# A nanobody against an amidohydrolase, mutant by mutant

Let's begin with the surface our nanobody covers. The target is a bacterial amidohydrolase, and this patch combines strands and loops carrying small and hydrophobic residues with the acidic start of a helix. Every structure and binding verdict you will meet comes from computation, with no experiment behind it.

Here is the target: MIYLLINAVVHTHDDSLPIAQALAVRDGRIVEVGGSDEILWLREDDYEVIDLDGRTVVPVSGMLAPGKPANFNVLDGENTVEAWLEGVRRMVRP

And here is the starting nanobody: EVQLVESGGGLVQAGGSLRLSCVASGIDVSKRFLAWYRQPPGNERDWVATIFKGNTYYADSVKGRFTVSRDNAKNTLYLQMNSLEPEDTATYYCWDINTKIWGQGTLVTVSS

This is the structural model for those sequences.
């Protein structure tokens, strides 16, 4: 299962690409960070597309880059609405 | 075919202002995730600013001095640069994250 999170504002904390639009997650790790079109090409036989509708993605710690653990929060405004730890998605109740 | 063409660079004294333009063809700037990068002489490209869905993001070194905007009717991305410093001397590029297309660049030289 590969997760394709698109249409986001991704704060990578990676100086080479500090702000991105999308990321792909597989096996608890980030596969790629980039544009939504690019990430959508990473579809495998078993995939899910998650349209984040302009929401912000921020790392829990470190950076969001290929090979790094998929540890990040999804924000709607100031509120965390999802938490991803080791690629496991958890919806956060208000 | 996607093309991005930067213009508006030149020589300016410290404290001055310039406005850079990036005219796009083959993409619609109103819908794209677009960025400005710059490459100082002898150095690697550095991120400057990004615009997506009406929101703008800036590198700390340019916050408060640079403003990204767009004119959808002209399919053009702008970078307004105020209070220029010699450290802002670089070739400036616009970039589309989805196609990974870079423009040809426009040189900005800030003299002390």
């Amino acid at each position: 299962m590969i997760y394709l999170l698109i249409n986001a504002v991704v704060h990578t904390h990676d100086d080479s690409l500090p702000i991105a639009q999308a990321l792909a997650v597989r096996d608890g790790r980030i596969v790629e960070v980039g544009g939504s079109d690019e990430i959508l090409w990473l579809r495998e036989d078993d995939y899910e597309v998650i349209d984040l509708d302009g929401r912000t993605v921020v790392p829990v710690s470190g950076m969001l880059a290929p090979g790094k653990p998929a540890n990040f929060n999804v924000l709607d405004g100031e509120n965390t609405v999802e938490a991803w730890l080791e690629g496991v998605r958890r919806m956060v109740r208000p | 075919e996607v093309q991005l063409v930067e213009s508006g660079g030149g020589l300016v004294q410290a404290g001055g202002s310039l406005r850079l333009s990036c005219v796009a063809s083959g993409i619609d700037v109103s819908k794209r995730f677009l960025a400005w990068y710059r490459q100082p002489p002898g150095n690697e490209r550095d991120w400057v600013a990004t615009i997506f869905k009406g929101n703008t993001y800036y590198a700390d070194s340019v916050k408060g001095r640079f403003t990204v905007s767009r004119d959808n009717a002209k399919n053009t991305l702008y970078l307004q640069m105020n209070s220029l410093e010699p450290e802002d001397t670089a070739t400036y590029y616009c970039w589309d994250i989805n196609t990974k297309i870079w423009g040809q660049g426009t040189l900005v030289t800030v003299s002390s």

Numbering runs sequentially along each chain, rather than by an antibody scheme. At the outset, binder F33, W47, T50, W95 and I97 cover the target stretch from L17 to Q21, while binder R32 and K100 form salt bridges with target D37 and E38, respectively. Each mutant is made from, and compared with, the best design so far, which I'll call the working design.

## The helix start and the strand beside it

We start with T50→R/N98→R. Binder T50, in CDR2, rests on target I19. Binder N98, in CDR3, lies against target G35 and D37 and hydrogen-bonds to Q21 and the backbone of S36 and D37. For this mutant, the predicted interface is worse. It has no reliable placement on the target, so we can only suppose that long, charged arginines fit poorly where compact residues sat.

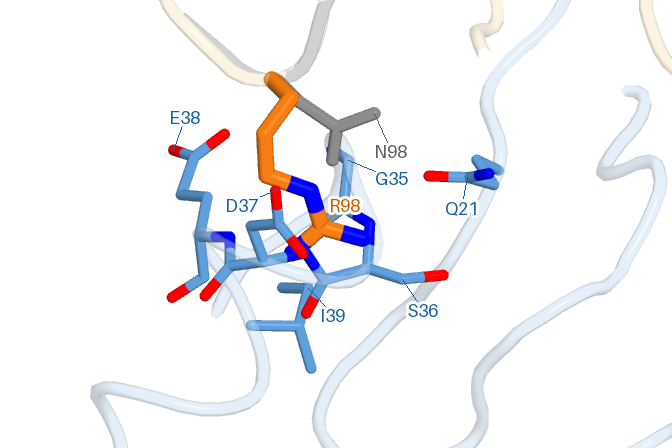
N98→R is overlaid on the earlier pose near target Q21 and G35 to I39, with the old side chain gray, the new one orange and the target blue. These views use one predicted model apiece and draw its polar contacts as dashes; the text goes by what most predictions agree on, which may be fewer bonds.

Next comes Y57→W/I97→H. Binder Y57, in CDR2, touches target V9, and I97, in CDR3, lies over target A20, G34 and G35. Relative to the working design, the pair makes a poorer predicted binder. The pose is uncertain. A polar ring may be a bad match for an alanine and glycine surface, though the bulkier tryptophan could also be responsible.

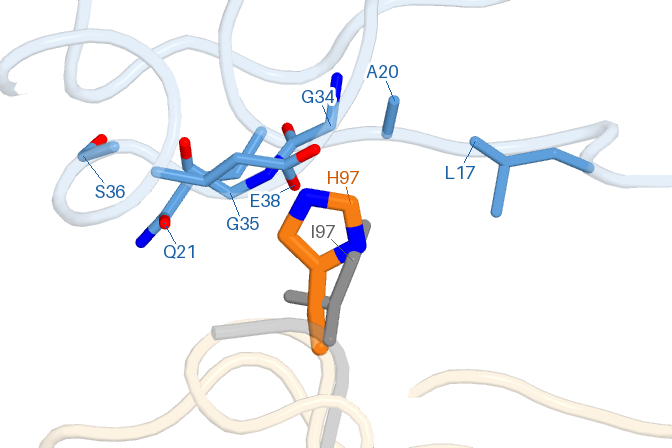
I97→H is overlaid on the earlier pose beside target A20, G34 and G35.

## CDR2 and CDR3 on either side of the patch

Now take F52→W/N55→Q, both in CDR2. Binder F52 leans on target Q21, while N55 has no lasting contact. This mutant is predicted to bind the target far better, and it becomes the working design. W52 now sits against target V9, and Q55 still finds no steady partner. The larger ring reaching a hydrophobic side chain is the likelier explanation, but the two mutations aren't tested separately.

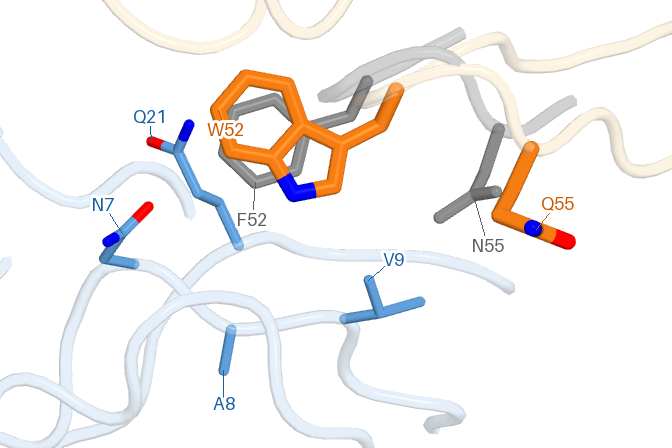
F52→W/N55→Q is shown with target N7, A8, V9 and Q21.

What about W52→I/N98→D? Binder W52 touches target V9, and N98 has its hydrogen bonds to target Q21 and the helix backbone. Honestly, in the prediction this looks like a step backward. I52 still reaches V9, and D98 bonds to the backbone of target S36, D37 and E38. But the Q21 bond is gone, and a negative charge now sits near target D37. Repulsion, the smaller side chain at 52, or both could explain the loss.

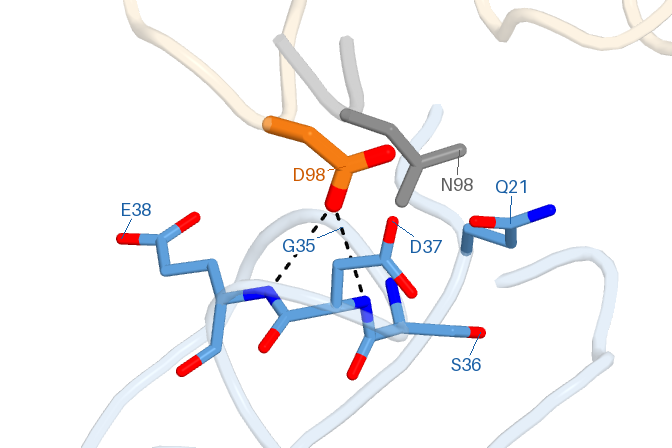
N98→D is shown with target Q21, S36, D37 and E38.

Consider K53→R/Y57→V. In CDR2, binder K53 hydrogen-bonds to target N7, and Y57 now covers target V9, H11 and I19. For this mutant, the computed interface is better, so we carry both mutations forward. Binder R53 forms a salt bridge with target D53, while V57 only grazes the tyrosine's former partners. Binder W52 adds contacts with target N7, A8 and G54, and binder Y37 loses a hydrogen bond to the target S16 backbone. Plausibly, the salt bridge and a better-seated tryptophan outweigh what is lost.

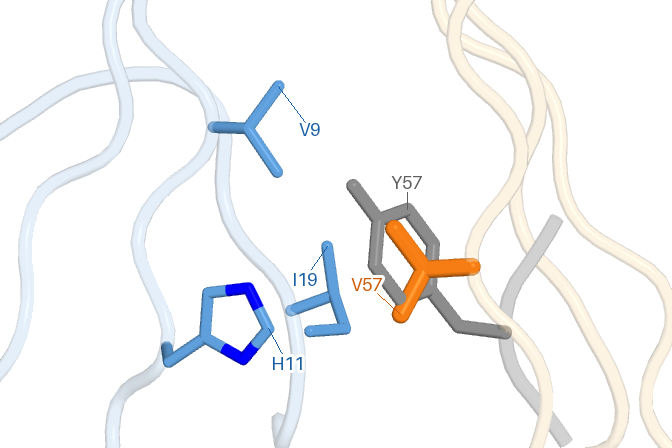
Y57→V is shown with target V9, H11 and I19.

Then we have T50→S/N98→G, changing the binder threonine on target I19 and the asparagine at the helix start. Relative to the working design, predicted binding is far poorer. S50 hardly reaches I19, and G98 holds no steady contact. Losing threonine's methyl group and asparagine's amide probably costs both packing and hydrogen bonding, although we can't divide the blame.

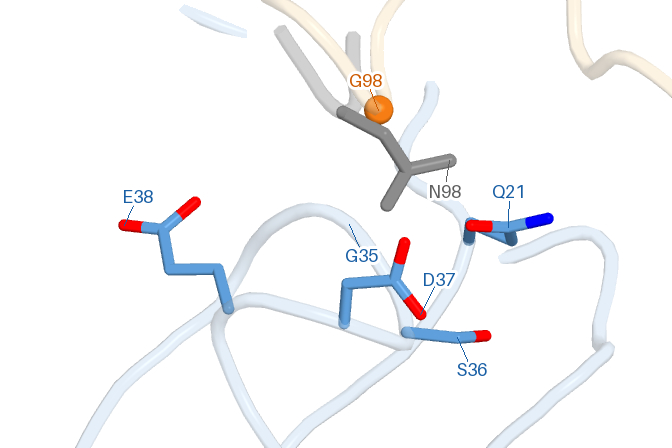
N98→G is shown with target Q21 and G35 to E38.

Here is I97→P by itself, at the binder position over target A20, G34 and G35. This mutant is expected to bind far worse, and no dependable pose emerges. Because the change stands alone, we can say that position 97 is sensitive. Proline restricts the backbone and removes its amide hydrogen, so it may distort CDR3 as well as give up isoleucine's packing.

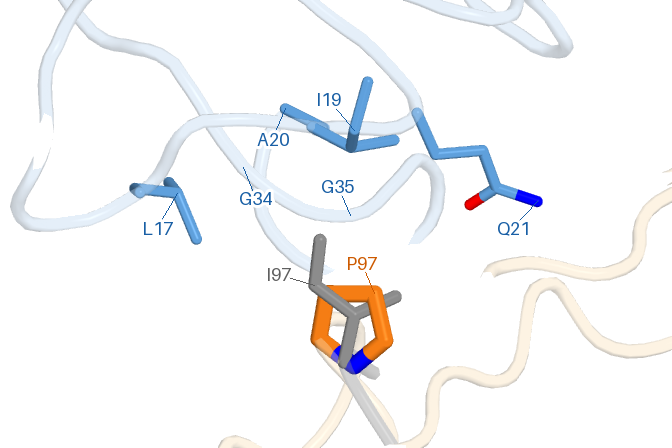
I97→P is shown with target A20, G34, G35 and their neighbors.

Turn to R53→H/N98→H. Binder R53 pairs with target D53, and N98 links target Q21 with the helix backbone. Honestly, the modelled mutant looks like a large step backward. Its placement is too uncertain to read contacts from. Histidine is shorter than arginine and mostly neutral, so it would be a weak salt-bridge partner, and its ring may not reproduce asparagine's hydrogen-bond geometry.

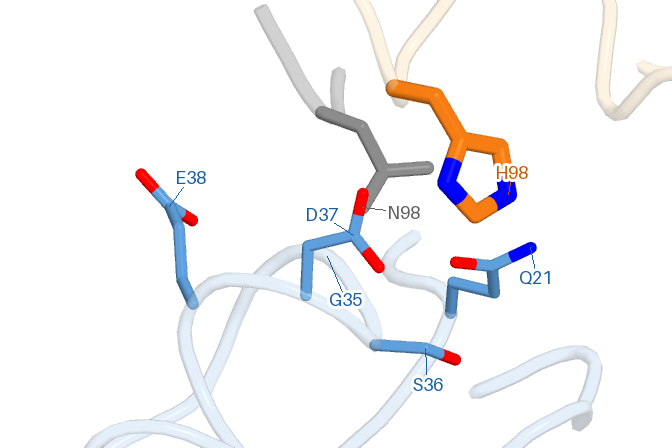
N98→H is shown with target Q21, G35, S36 and D37.

## CDR1 and the aromatic contacts

Our next mutant is F33→W/I97→T. Binder F33, in CDR1, lies across target I19, A20 and Q21, and I97 shares A20 while covering G34 and G35. For this pair, the predicted interface is far worse, with no trustworthy pose. Tryptophan may crowd the strand, while threonine puts a hydroxyl where there was only hydrocarbon. Either could do the damage.

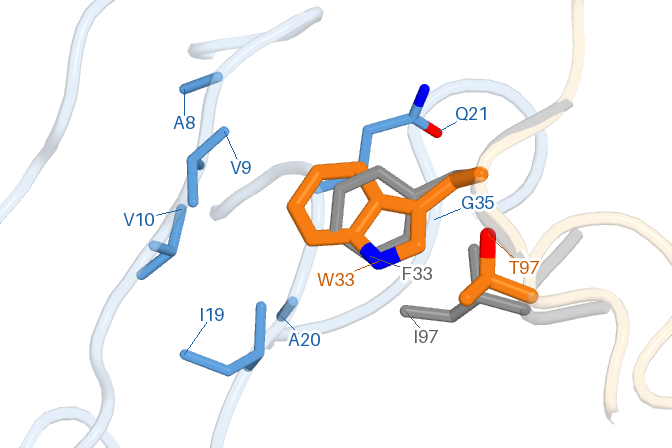
F33→W/I97→T is overlaid on the earlier pose near target I19, A20, Q21 and G35.

Now try W52→F/N98→R. Binder W52 spreads over target N7, A8, V9 and G54, and N98 bonds to target Q21, S36 and D37. Relative to the working design, these mutations make a far poorer binder in the prediction. We get no clear pose, but both residues are familiar: phenylalanine undoes part of an earlier gain, and arginine at 98 has appeared in a losing pair before. Reduced ring area and lost hydrogen bonds are reasonable suspects.

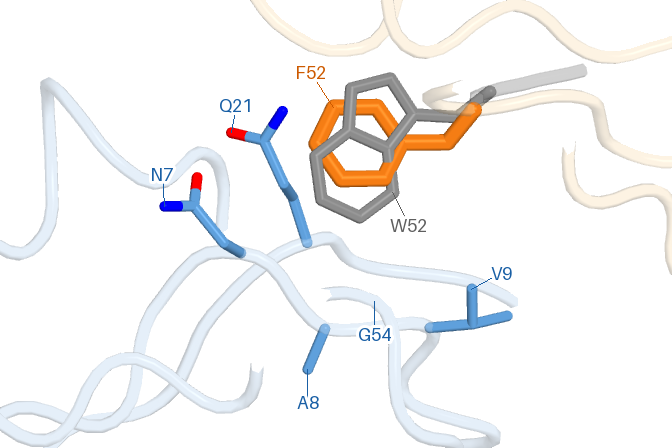
W52→F is shown with target N7, A8, V9 and G54.

Next, R32→G removes a CDR1 side chain. Binder R32 began in a salt bridge with target D37, and in the working design it brushes that residue. The mutant is predicted to bind about as well, and we keep the arginine. G32 has no stable contact, and binder N98 loses its packing against target G35. Apparently, so slight a touch from R32 contributes little, even between opposite charges.

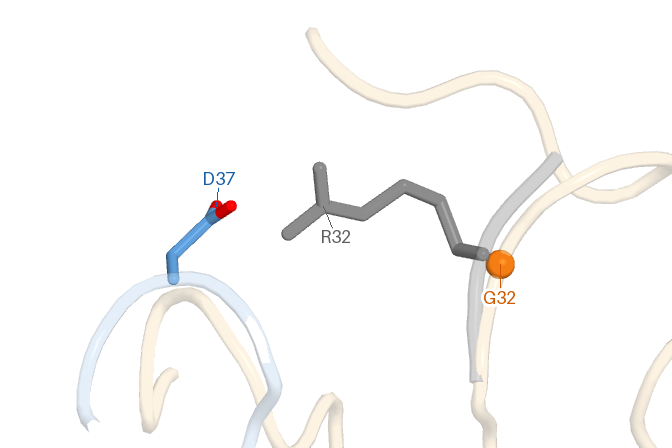
R32→G is shown with target D37.

What happens with F33→N/I97→S? Between them, binder F33 and I97 cover target I19 to Q21, G34 and G35. Honestly, the computed result looks like a big step backward. The nanobody finds no convincing position. My inference is that small polar side chains can't replace the hydrophobic surface that the originals lay against the target.

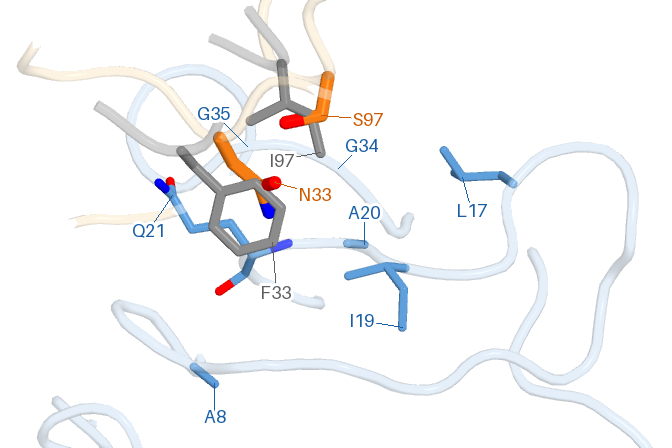
F33→N/I97→S is shown with target I19, A20, Q21, G34 and G35.

Take F33→L/W52→Y, changing the binder ring on target I19 to Q21 and the one on N7, A8, V9 and G54. For this mutant, the modelled interface is worse. L33 keeps the same partners, while Y52 touches target V9 and Q21 and hydrogen-bonds to the A8 backbone. Binder Y37 regains its bond to target S16, and I97 reaches Q21.

However, binder W47 leaves target I19, R53 loses its salt bridge, and Q55 loses a hydrogen bond it had acquired to the target G54 backbone. The smaller side chains may seat the nanobody differently, at their neighbors' expense.

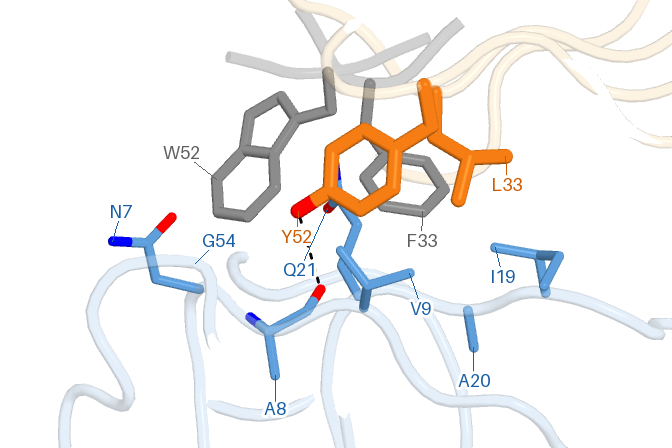
F33→L/W52→Y is shown with target N7 to V9, I19 to Q21 and G54.

## Around target I19 and V9

Now consider T50→I/I97→F. Binder T50 touches target I19, and I97 lies on target A20, G34 and G35. Relative to the working design, expected binding is far poorer. The pose shifts, with I50 on target P18 and I19 and F97 over on L17. Binder F33 picks up target G35, and W47 and W52 gain hydrogen bonds to the backbone of target D15 and A8, respectively. But W47 stops packing against I19, and W52 against N7 and A8. Perhaps the added bulk pushes the nanobody into a less complementary fit.

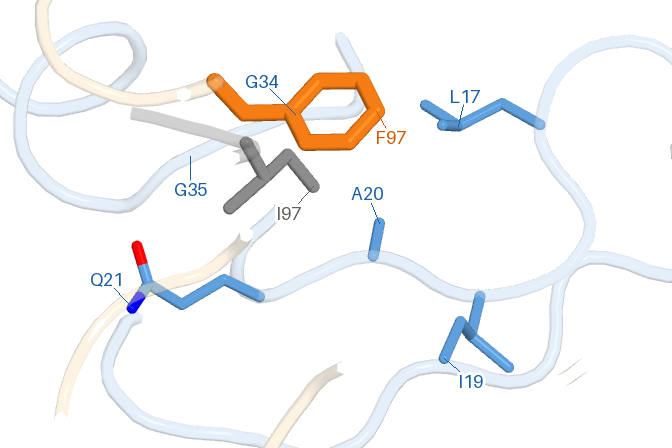
I97→F is shown with target L17, A20, G34 and G35.

Here is W52→H alone, replacing the binder indole that spans target N7, A8, V9 and G54. This mutant is predicted to bind far worse, and its pose is unresolved. The loss belongs to position 52, and it suggests that a small, polar ring can't stand in for a broad hydrophobic one. That fits the losing pairs containing isoleucine, phenylalanine or tyrosine here.

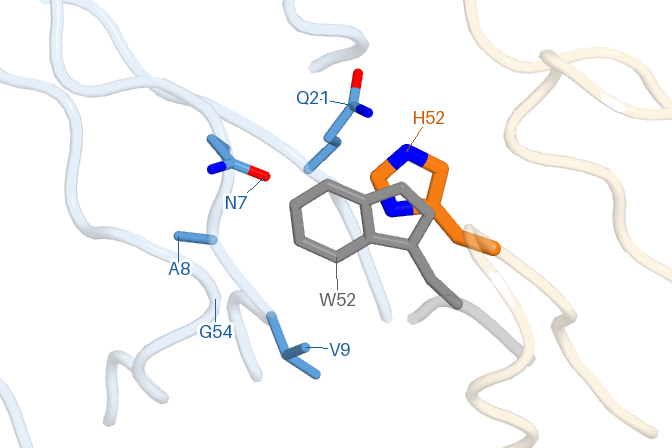
W52→H is shown with target N7, A8, V9 and G54.

And then there is V57→I, at a binder position in light contact with target V9, H11 and I19. Honestly, this looks like an improvement in predicted binding, and we keep it. I57 settles against V9 and I19. One extra carbon seems to close a gap between hydrophobic side chains. Size alone is unlikely to be the rule, since the larger tyrosine was given up in a winning pair.

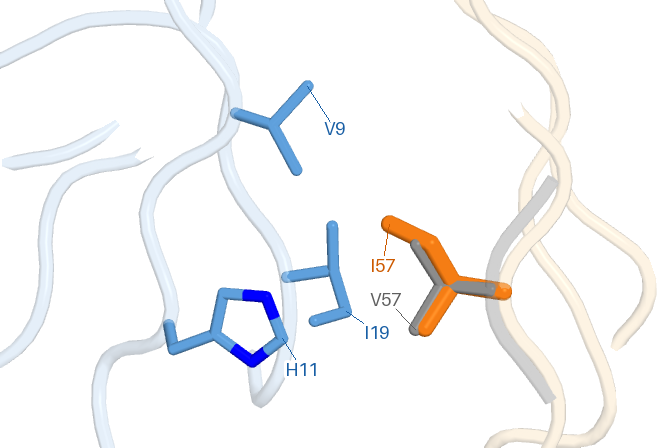
V57→I is shown with target V9, H11 and I19.

## The whole interface

The best design overall carries F52→W/K53→R/N55→Q/Y57→I, all in CDR2. It is predicted to bind far better than the starting nanobody, with a confidently modelled interface.

Here is its sequence: EVQLVESGGGLVQAGGSLRLSCVASGIDVSKRFLAWYRQPPGNERDWVATIWRGQTIYADSVKGRFTVSRDNAKNTLYLQMNSLEPEDTATYYCWDINTKIWGQGTLVTVSS

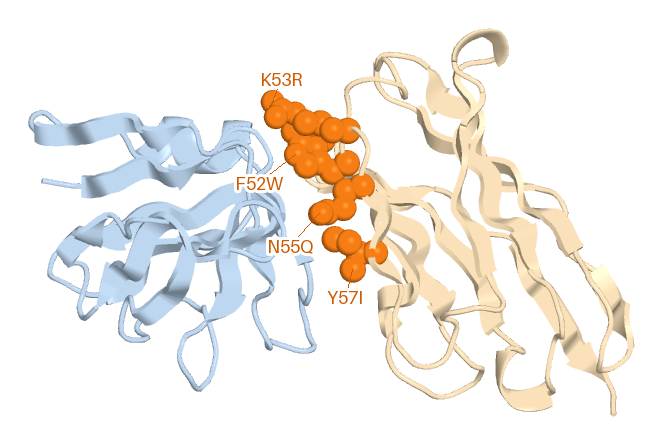
The whole final complex is shown with the target pale blue, the binder pale orange and the side chains that differ from the start as orange spheres.

So what does this target want? The predictions favor closely fitted hydrophobic cover for target L17 to Q21, supplied by binder F33, W47, W95 and I97, with compact T50 on I19. Around target V9, they favor a broad tryptophan at binder position 52 and an isoleucine at 57. Single mutations support positions 52, 57 and 97 directly, while the case for F33 and T50 rests on pairs.

Among the polar contacts, the predictions favor an arginine at binder position 53 reaching target D53, and a neutral asparagine at 98 bonding to target Q21 and the helix backbone, again on paired evidence. Binder K100 pairs with target E38 but, like W47 and W95, is never varied. Binder R32 appears dispensable.

What the predictions discourage is a smaller side chain at 52, proline at 97 and, less certainly, polar or aromatic residues at 97 or a negative charge beside target D37. Every mutant that replaces binder F33, T50, I97 or N98 fares worse, so the computed results favor keeping that core and refining the fit of CDR2 beside it.